# Minibinder substitutions against a Haladaptatus cupin domain-containing protein

Target, a cupin domain-containing protein from Haladaptatus: MTDPDPVVRRADDIEYEAVGAAEGMEKGVLIGDEQDAPNFAIRRFTLEPGAEVPEHTNEVEHEQYVLEGEYVVGIDGEEYEVEAGDSLLVPAGVVHWYRNESDVPGAFLCAVPNGDDEIRLV

Starting minibinder: QPDFTEEEAEEFERLNGRAARANLAARKYPGDERLARRYERLAAEVRAFLERHPGIRAEYRQLP

Structure prediction before any mutation:
Amino acid sequence: MTDPDPVVRRADDIEYEAVGAAEGMEKGVLIGDEQDAPNFAIRRFTLEPGAEVPEHTNEVEHEQYVLEGEYVVGIDGEEYEVEAGDSLLVPAGVVHWYRNESDVPGAFLCAVPNGDDEIRLV
Amino acid sequence: QPDFTEEEAEEFERLNGRAARANLAARKYPGDERLARRYERLAAEVRAFLERHPGIRAEYRQLP
């Protein structure tokens, strides 16, 4: 199916789950595979005070918009203090991490392309 | 209950940390082929480890 139906999801209907590799992070998929989104998913992540997300890379780039709070993001060896209203690009294949050193919750939207990286393996 | 041991998680952290350092170095000096090859070797070790430990792989694939 290449053309999904229109959908509106209410904020209270989003299910959040802890991100197991991180401390103090939850993930809510706002629109993604379950809605047959054809090109990308948009997710909302939360960072409790004191949250720590370890160094990692992703196979695809992440575009992010900070919704709440302020926290630190390490990207490609540089540290950035970000706050609500900021936008970020985390390129595919670069090391990054997150840390909420404040005493208030943080949150960000994260858009990612649909994962079809297996096609690029050859 | 996790399908990996604490020892396996610690080994992953060690391998991943080395690959992360190599990634940063190769990106800082993009014309240095020795750094690029070192990163490629270490990244391949991490990928092989994750293939053998799908529980760890699943957790790390969720990171944004």

All structures and binding effects here are predictions from computed interfaces, not measurements.

## L24W + R27F + E59P + L63V

The modeled complex suggests that this mutant binds far more loosely than the starting design, the initial running best. Binder Leu24 and Arg27, in helix 1, originally rest against target Asp76, with Arg27 forming a salt bridge. Binder Glu59 touches target Gly20 and Ala21, while binder Leu63 meets target Ala21, Pro54 and His56. The mutant has no reliable pose. Phenylalanine cannot form the salt bridge and proline may distort helix 3, but neither effect is isolated.

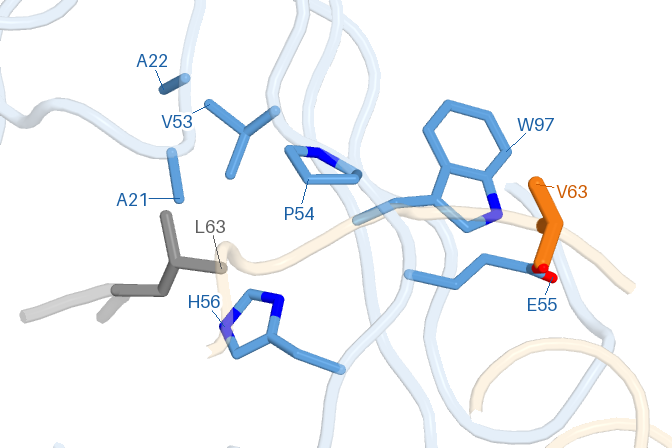
L63V overlaid on the earlier pose near target Ala21, Pro54 and His56, with the old side chain gray, the new one orange and target residues blue. The close-ups each come from a single predicted structure, whose polar contacts are dashed; the discussion ignores those that don't recur across predictions.

## L24Y + E59I + L63I + P64Y

The predicted affinity conferred by these substitutions trails that of the running best by a wide margin. The binder's terminal Pro64 nestles against target Met25, Phe45, Tyr98 and Phe108, and its backbone hydrogen-bonds to target His56, His96 and Tyr98. Tyrosine may be too large here, although the other substitutions also alter contact residues and the binding mode is uncertain.

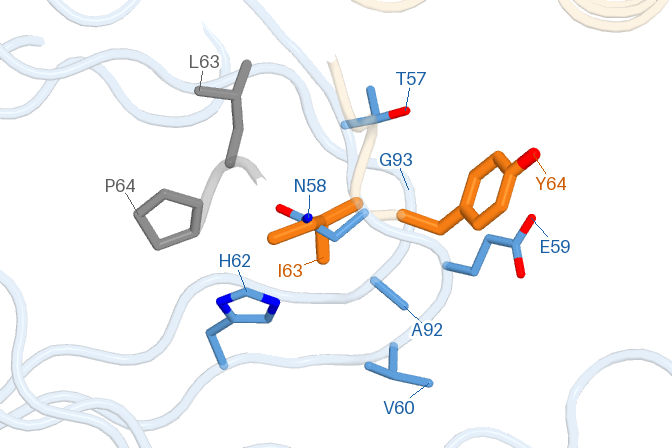
P64Y and L63I overlaid on the earlier pose near target Thr57, Asn58 and His62.

## L24D + E59S + Y60W + Q62M

Computed affinity after these substitutions stands below that of the running best. In helix 3, binder Tyr60 lies against target Ala21 and Pro54, and binder Gln62 hydrogen-bonds to target Lys27. Methionine is a poor replacement for that polar partner, and binder Asp24 could repel target Asp76. Without a dependable pose, the loss cannot be assigned to any one substitution.

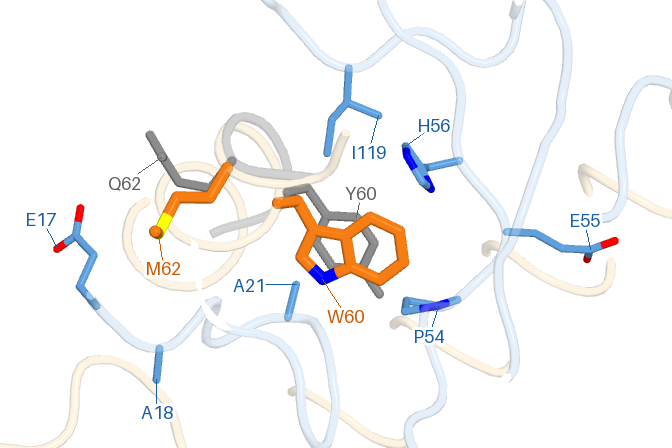
Y60W and Q62M with target Ala21, Pro54, His56 and Ile119.

## P64F

Model output for P64F indicates impaired binding, with no well-defined complex. Phenylalanine is hydrophobic, like the target pocket around binder Pro64, yet that is not enough. Proline's compact ring probably both fits the space and holds the terminal backbone in position for its hydrogen bonds.

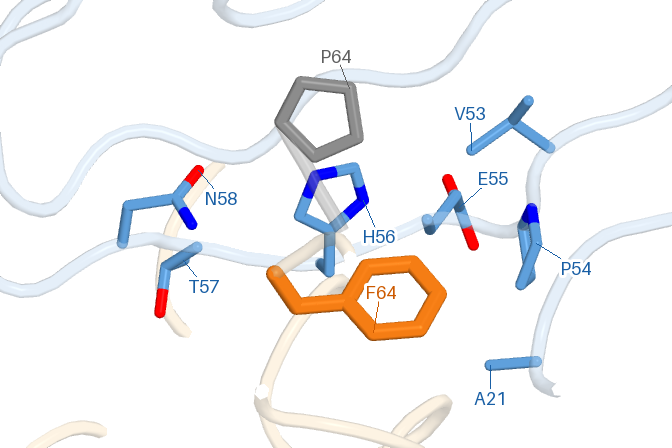
P64F overlaid on the earlier pose near target Pro54, His56 and Asn58.

## R21Q + E59D + L63V + P64N

The modeled complex suggests that this combination greatly loosens binding relative to the running best. Binder Arg21 has no persistent target contact, but the other substitutions shorten binder Glu59 and Leu63 and put a polar amide in place of Pro64. Poorer packing of the binder's tail is plausible, though the mutant cannot be placed with confidence.

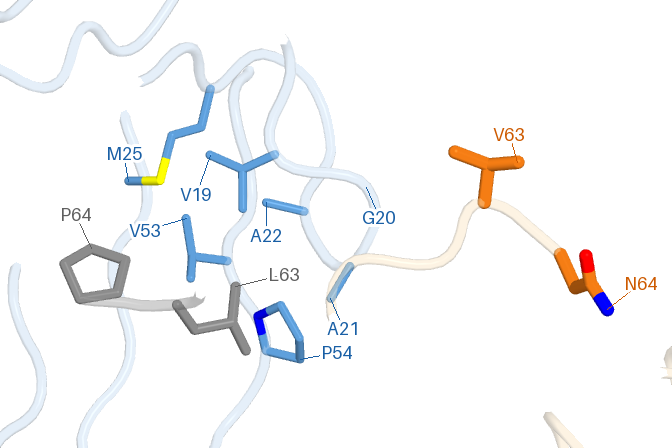
P64N and L63V overlaid on the earlier pose near target Ala21, Met25 and Pro54.

## R47Y

The predicted affinity conferred by R47Y exceeds that of the running best. Binder Arg47, in helix 2, makes no lasting contact, whereas Tyr47 packs against Arg120 in the target's C-terminal loop. An aromatic ring likely suits that neighbor better than a second positive charge does. R47Y is carried forward.

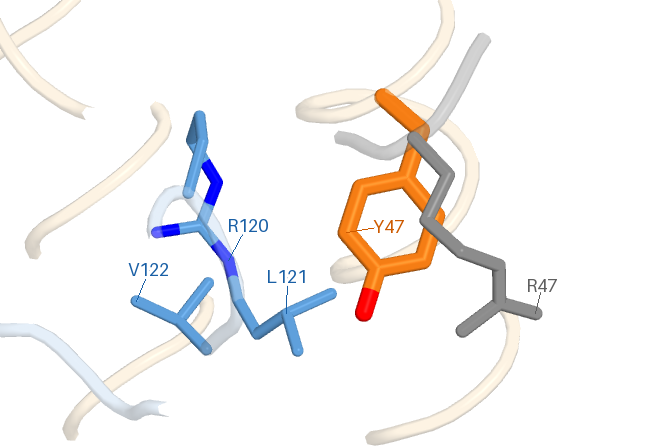
R47Y with target Arg120, Leu121 and Val122.

## L24G

Computed affinity after L24G stands far below that of the running best, and the pose becomes uncertain. Glycine removes the binder side chain that leans on target Asp76. It also favors helices poorly, so the cost may reflect both lost packing and a less stable helix 1.

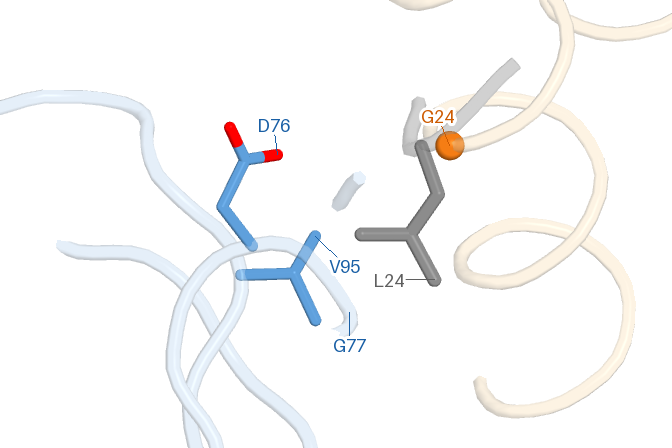
L24G with target Asp76, Gly77 and Val95.

## F4Y + N16Y + Y47R + E59Y

Model output for this mutant shows severely impaired binding and no trustworthy pose. Binder Asn16 had hydrogen-bonded to the backbone of target Glu55 and touched target Val122, a setting that tyrosine may crowd. Y47R undoes the preceding gain, and E59Y adds bulk beside target Gly20 and Ala21. Binder Phe4 has no regular target contact. The separate contributions are unresolved.

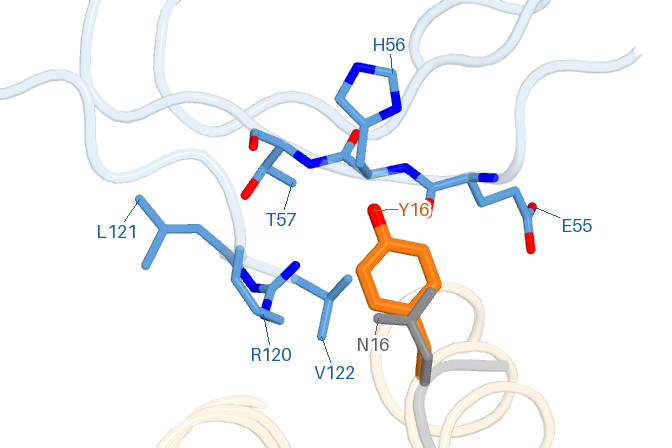
N16Y overlaid on the earlier pose near target Glu55, His56 and Val122.

## R21Q + L24E + R27W + L63M

The modeled complex suggests much looser binding for this mutant than for the running best. Binder Arg27 had contacted target Val94 as well as pairing with target Asp76. L24E and R27W together trade a positive charge for a negative one beside that aspartate, while L63M reshapes the binder's tail. Repulsion may contribute, but no convincing pose is available to show it.

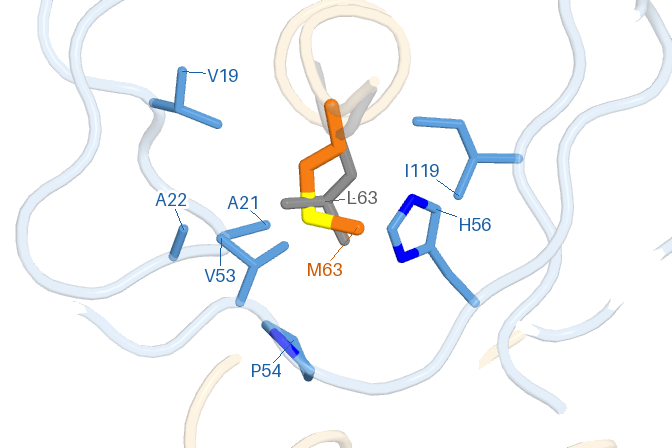
L63M with target Ala21, Ala22, Pro54 and His56.

## L35K

The predicted affinity conferred by L35K roughly equals that of the running best. Neither leucine nor lysine at this helix 2 position keeps contact with the target, which probably explains why the added charge matters little. The substitution is not retained.

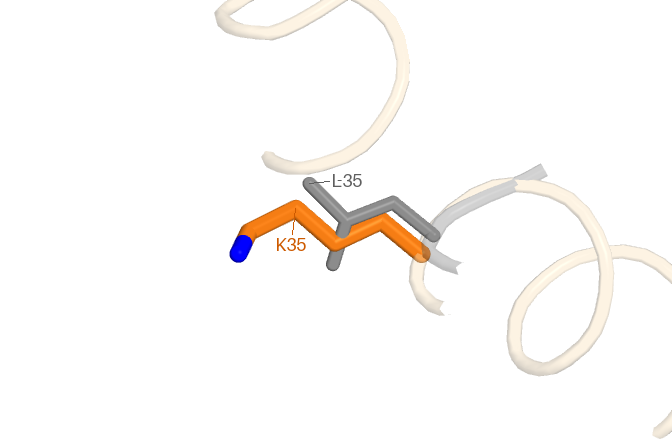
L35K, with no target residue close enough to be drawn.

## A20M + Y39F + E40R + A44R

Computed affinity after these substitutions stands above that of the running best. Binder Ala20 touches target Glu55 and Val95; the longer, flexible Met20 also reaches target His56, Thr57 and Leu121. Binder Phe39 keeps the tyrosine's contact with target Val122 and adds Leu121. Binder Arg40 only grazes target Val122, and binder Arg44 makes no sustained contact.

Elsewhere in the binder, Leu24 gains target Val95, Ala43 meets target Leu121, and Tyr47 hydrogen-bonds to the Leu121 backbone, while Ala19 loses target Val122. Fuller hydrophobic packing around target Leu121 plausibly explains the gain, although no substitution is tested alone. All four are carried forward.

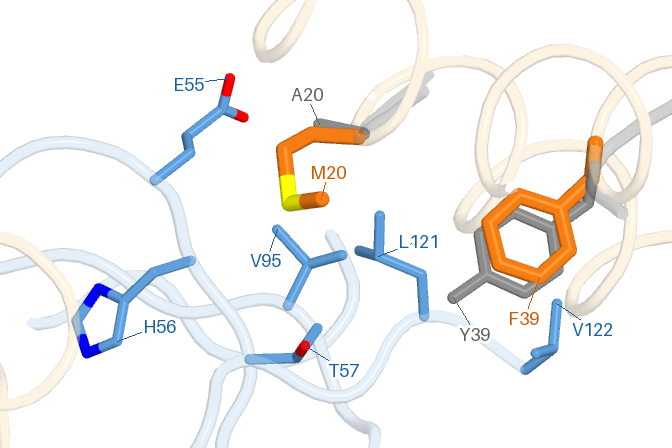
A20M and Y39F with target Glu55, His56, Thr57, Val95, Leu121 and Val122.

## R57K

Model output for R57K indicates essentially unaltered binding. Binder Arg57, in helix 3, forms a salt bridge with target Glu118, which the shorter lysine scarcely reaches. Binder Arg61 also loses its bridge to Glu118, and binder Tyr47 its hydrogen bond to the target Val122 backbone. These polar contacts may individually be worth little. Arg57 is kept.

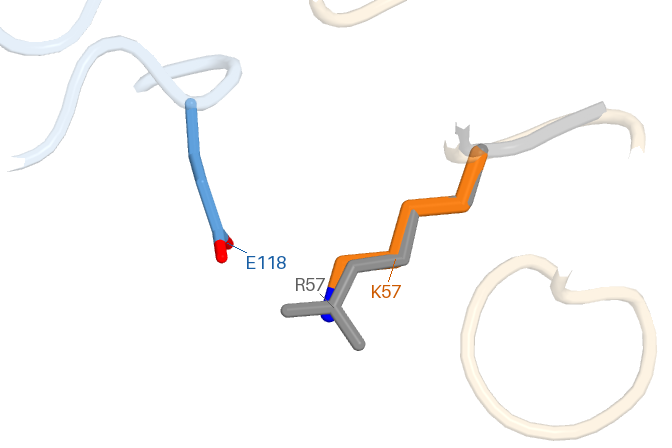
R57K with target Glu118.

## R27S

The modeled complex suggests that R27S leaves binding about the same as in the running best. Binder Ser27 replaces the arginine's packing and salt bridge at target Asp76 with a hydrogen bond. A small polar partner apparently suffices, so lost charge alone is unlikely to explain the earlier mutants involving this position. The running best retains Arg27.

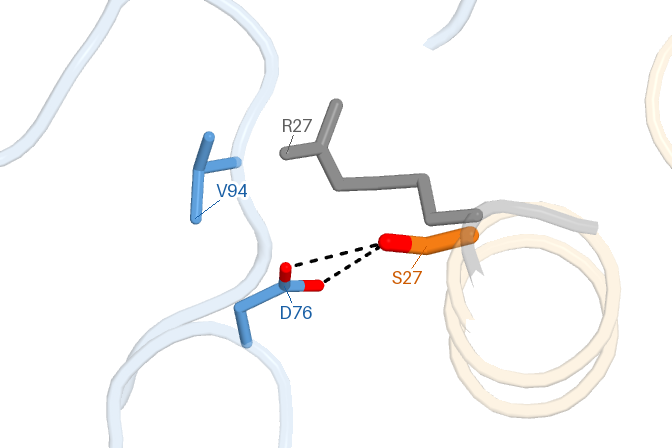
R27S with target Asp76 and Val94.

## F39P

The predicted affinity conferred by F39P falls far short of that of the running best, and no reliable pose emerges. The substitution removes the binder ring that covers target Leu121 and Val122. Proline also lacks the backbone NH used in helical hydrogen bonding and may disrupt helix 2.

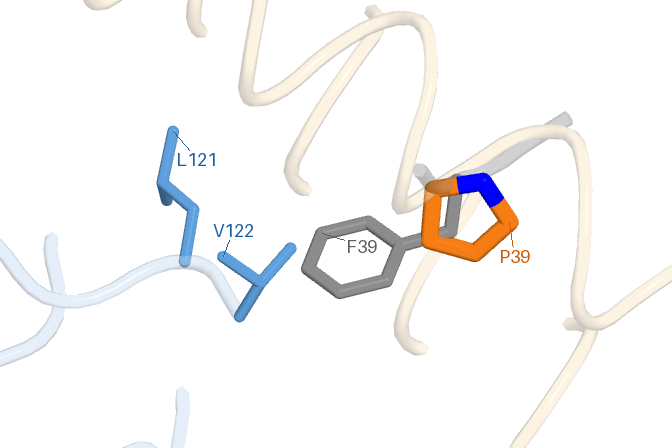
F39P overlaid on the earlier pose near target Leu121 and Val122.

## F39L + L50E + R61L + P64G

Computed affinity after these substitutions stands far below that of the running best. F39L shrinks the side chain facing target Leu121 and Val122, and L50E introduces charge where the binder brushes target Ile119. R61L removes a salt bridge to target Glu118, and P64G strips away the pocket-filling ring. Any of these could contribute, and the resulting pose is uncertain.

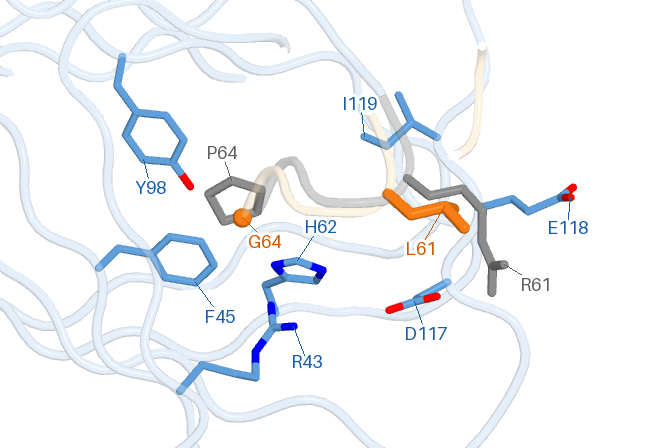
P64G and R61L with target Phe45, Tyr98, Glu118 and Ile119.

## Y47M + L50G + R61I + P64F

Model output for this combination points to greatly impaired binding, without a settled pose. Binder Tyr47 had packed against target Leu121 and hydrogen-bonded to the backbones of Leu121 and Val122; methionine has no equivalent hydroxyl. The binder also loses the Leu50 side chain and the Arg61 charge. Because P64F is unfavorable alone in an earlier background, the cost of the others remains unclear.

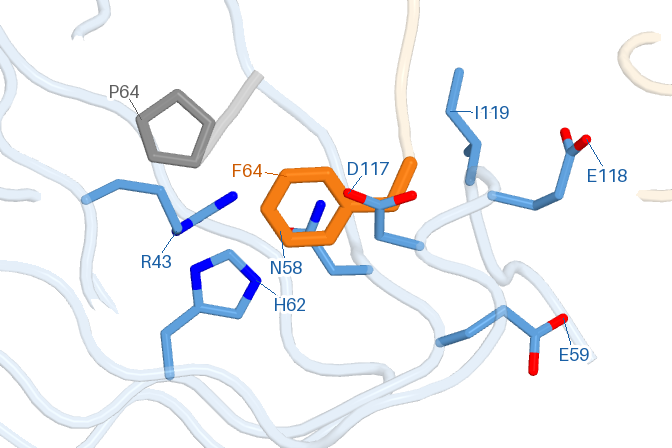
P64F overlaid on the earlier pose near target Arg43, His62 and Glu118.

## V46F

The modeled complex suggests that V46F sharply loosens binding relative to the running best. Binder Val46, in helix 2, touches target Leu121, whereas Phe46 meets target Ile119. Binder Tyr47 also gains Ile119, and binder Glu59 hydrogen-bonds to the target Gly20 backbone. However, binder Phe39 loses target Leu121, Tyr47 loses its hydrogen bond to that residue, and binder Arg27 stops packing against target Asp76. The larger ring appears to displace the target's tail, and the new contacts do not compensate.

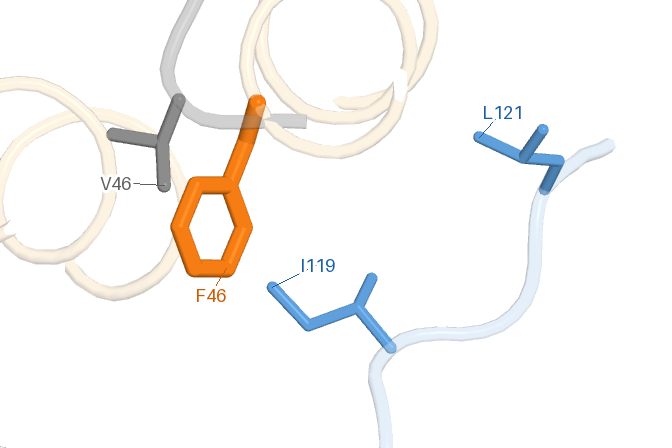
V46F with target Ile119 and Leu121.

## Y60W

The predicted affinity conferred by Y60W exceeds that of the running best. Binder Trp60 preserves the tyrosine's contacts with target Ala21, Pro54 and Ile119 and adds His56, although binder Glu59 loses target Ala21. The broader indole probably fills this site more completely. The earlier loss with L24D + E59S + Y60W + Q62M may therefore stem from the accompanying substitutions or the different background. Y60W is carried forward.

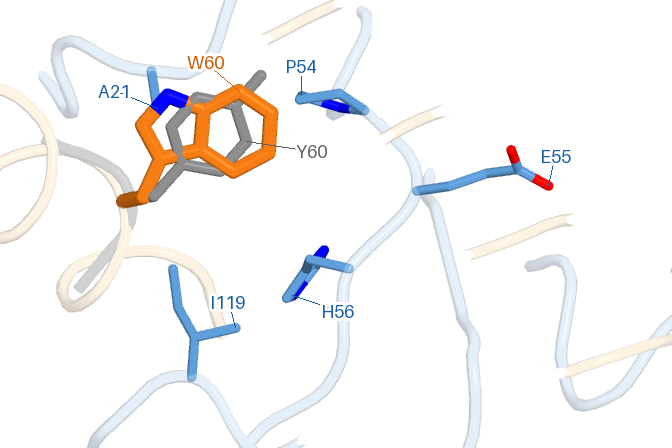
Y60W with target Ala21, Pro54, His56 and Ile119.

## R27L + F39M + R57I + Q62H

Computed affinity after these substitutions stands far below that of the running best. Binder Leu27 and Ile57 offer no polar side-chain partner to target Asp76 and Glu118, unlike the tolerated serine and lysine. F39M removes the ring beside target Leu121 and Val122, and Q62H alters the hydrogen-bond partner of target Lys27. With no dependable pose, the cause cannot be narrowed further.

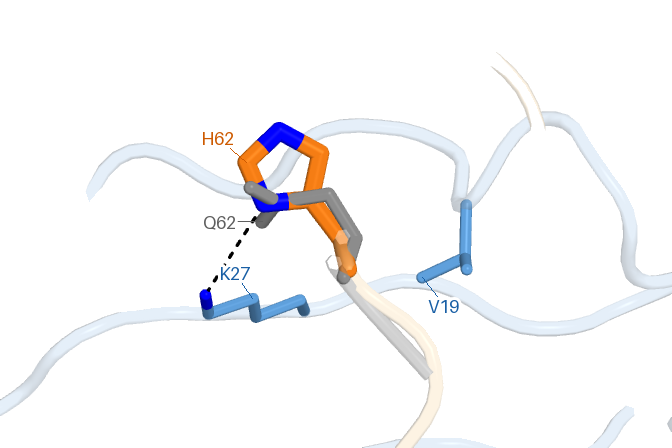
Q62H with target Val19 and Lys27.

## Final design and target preferences

The best design overall carries A20M + Y39F + E40R + A44R + R47Y + Y60W. It has a confidently modeled interface and is predicted to bind far better than the starting design.

Final minibinder: QPDFTEEEAEEFERLNGRAMRANLAARKYPGDERLARRFRRLAREVYAFLERHPGIRAEWRQLP

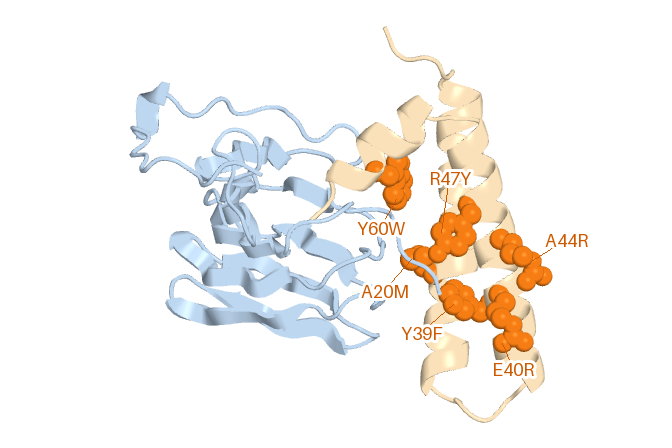
The final complex, with the target pale blue, the binder pale orange and side chains that differ from the start shown as orange spheres.

The predictions favor a compact terminal proline at binder position 64, set against target Met25, Phe45, Tyr98 and Phe108 with its backbone hydrogen bonds intact. Beside it, they favor keeping binder Leu63 and placing a large aromatic, Trp60, against target Ala21, Pro54, His56 and Ile119. In helix 1, the preferred design has Met20 reaching across target Glu55 to Thr57, and Leu24 against target Asp76 and Val95. In helix 2, it holds target Leu121 and Val122 with Phe39, the small Ala43 and Val46, and Tyr47, which supplies both packing and hydrogen bonds.

Polar contacts appear more forgiving: serine can replace binder Arg27 opposite target Asp76, and lysine can replace binder Arg57 near target Glu118. Binder Asn16, Glu59, Arg61, Gln62 and Leu63 are altered only in combinations, so their individual requirements are uncertain. The predictions most clearly disfavor extra bulk at binder positions 46 and 64, glycine at 24 and proline at 39.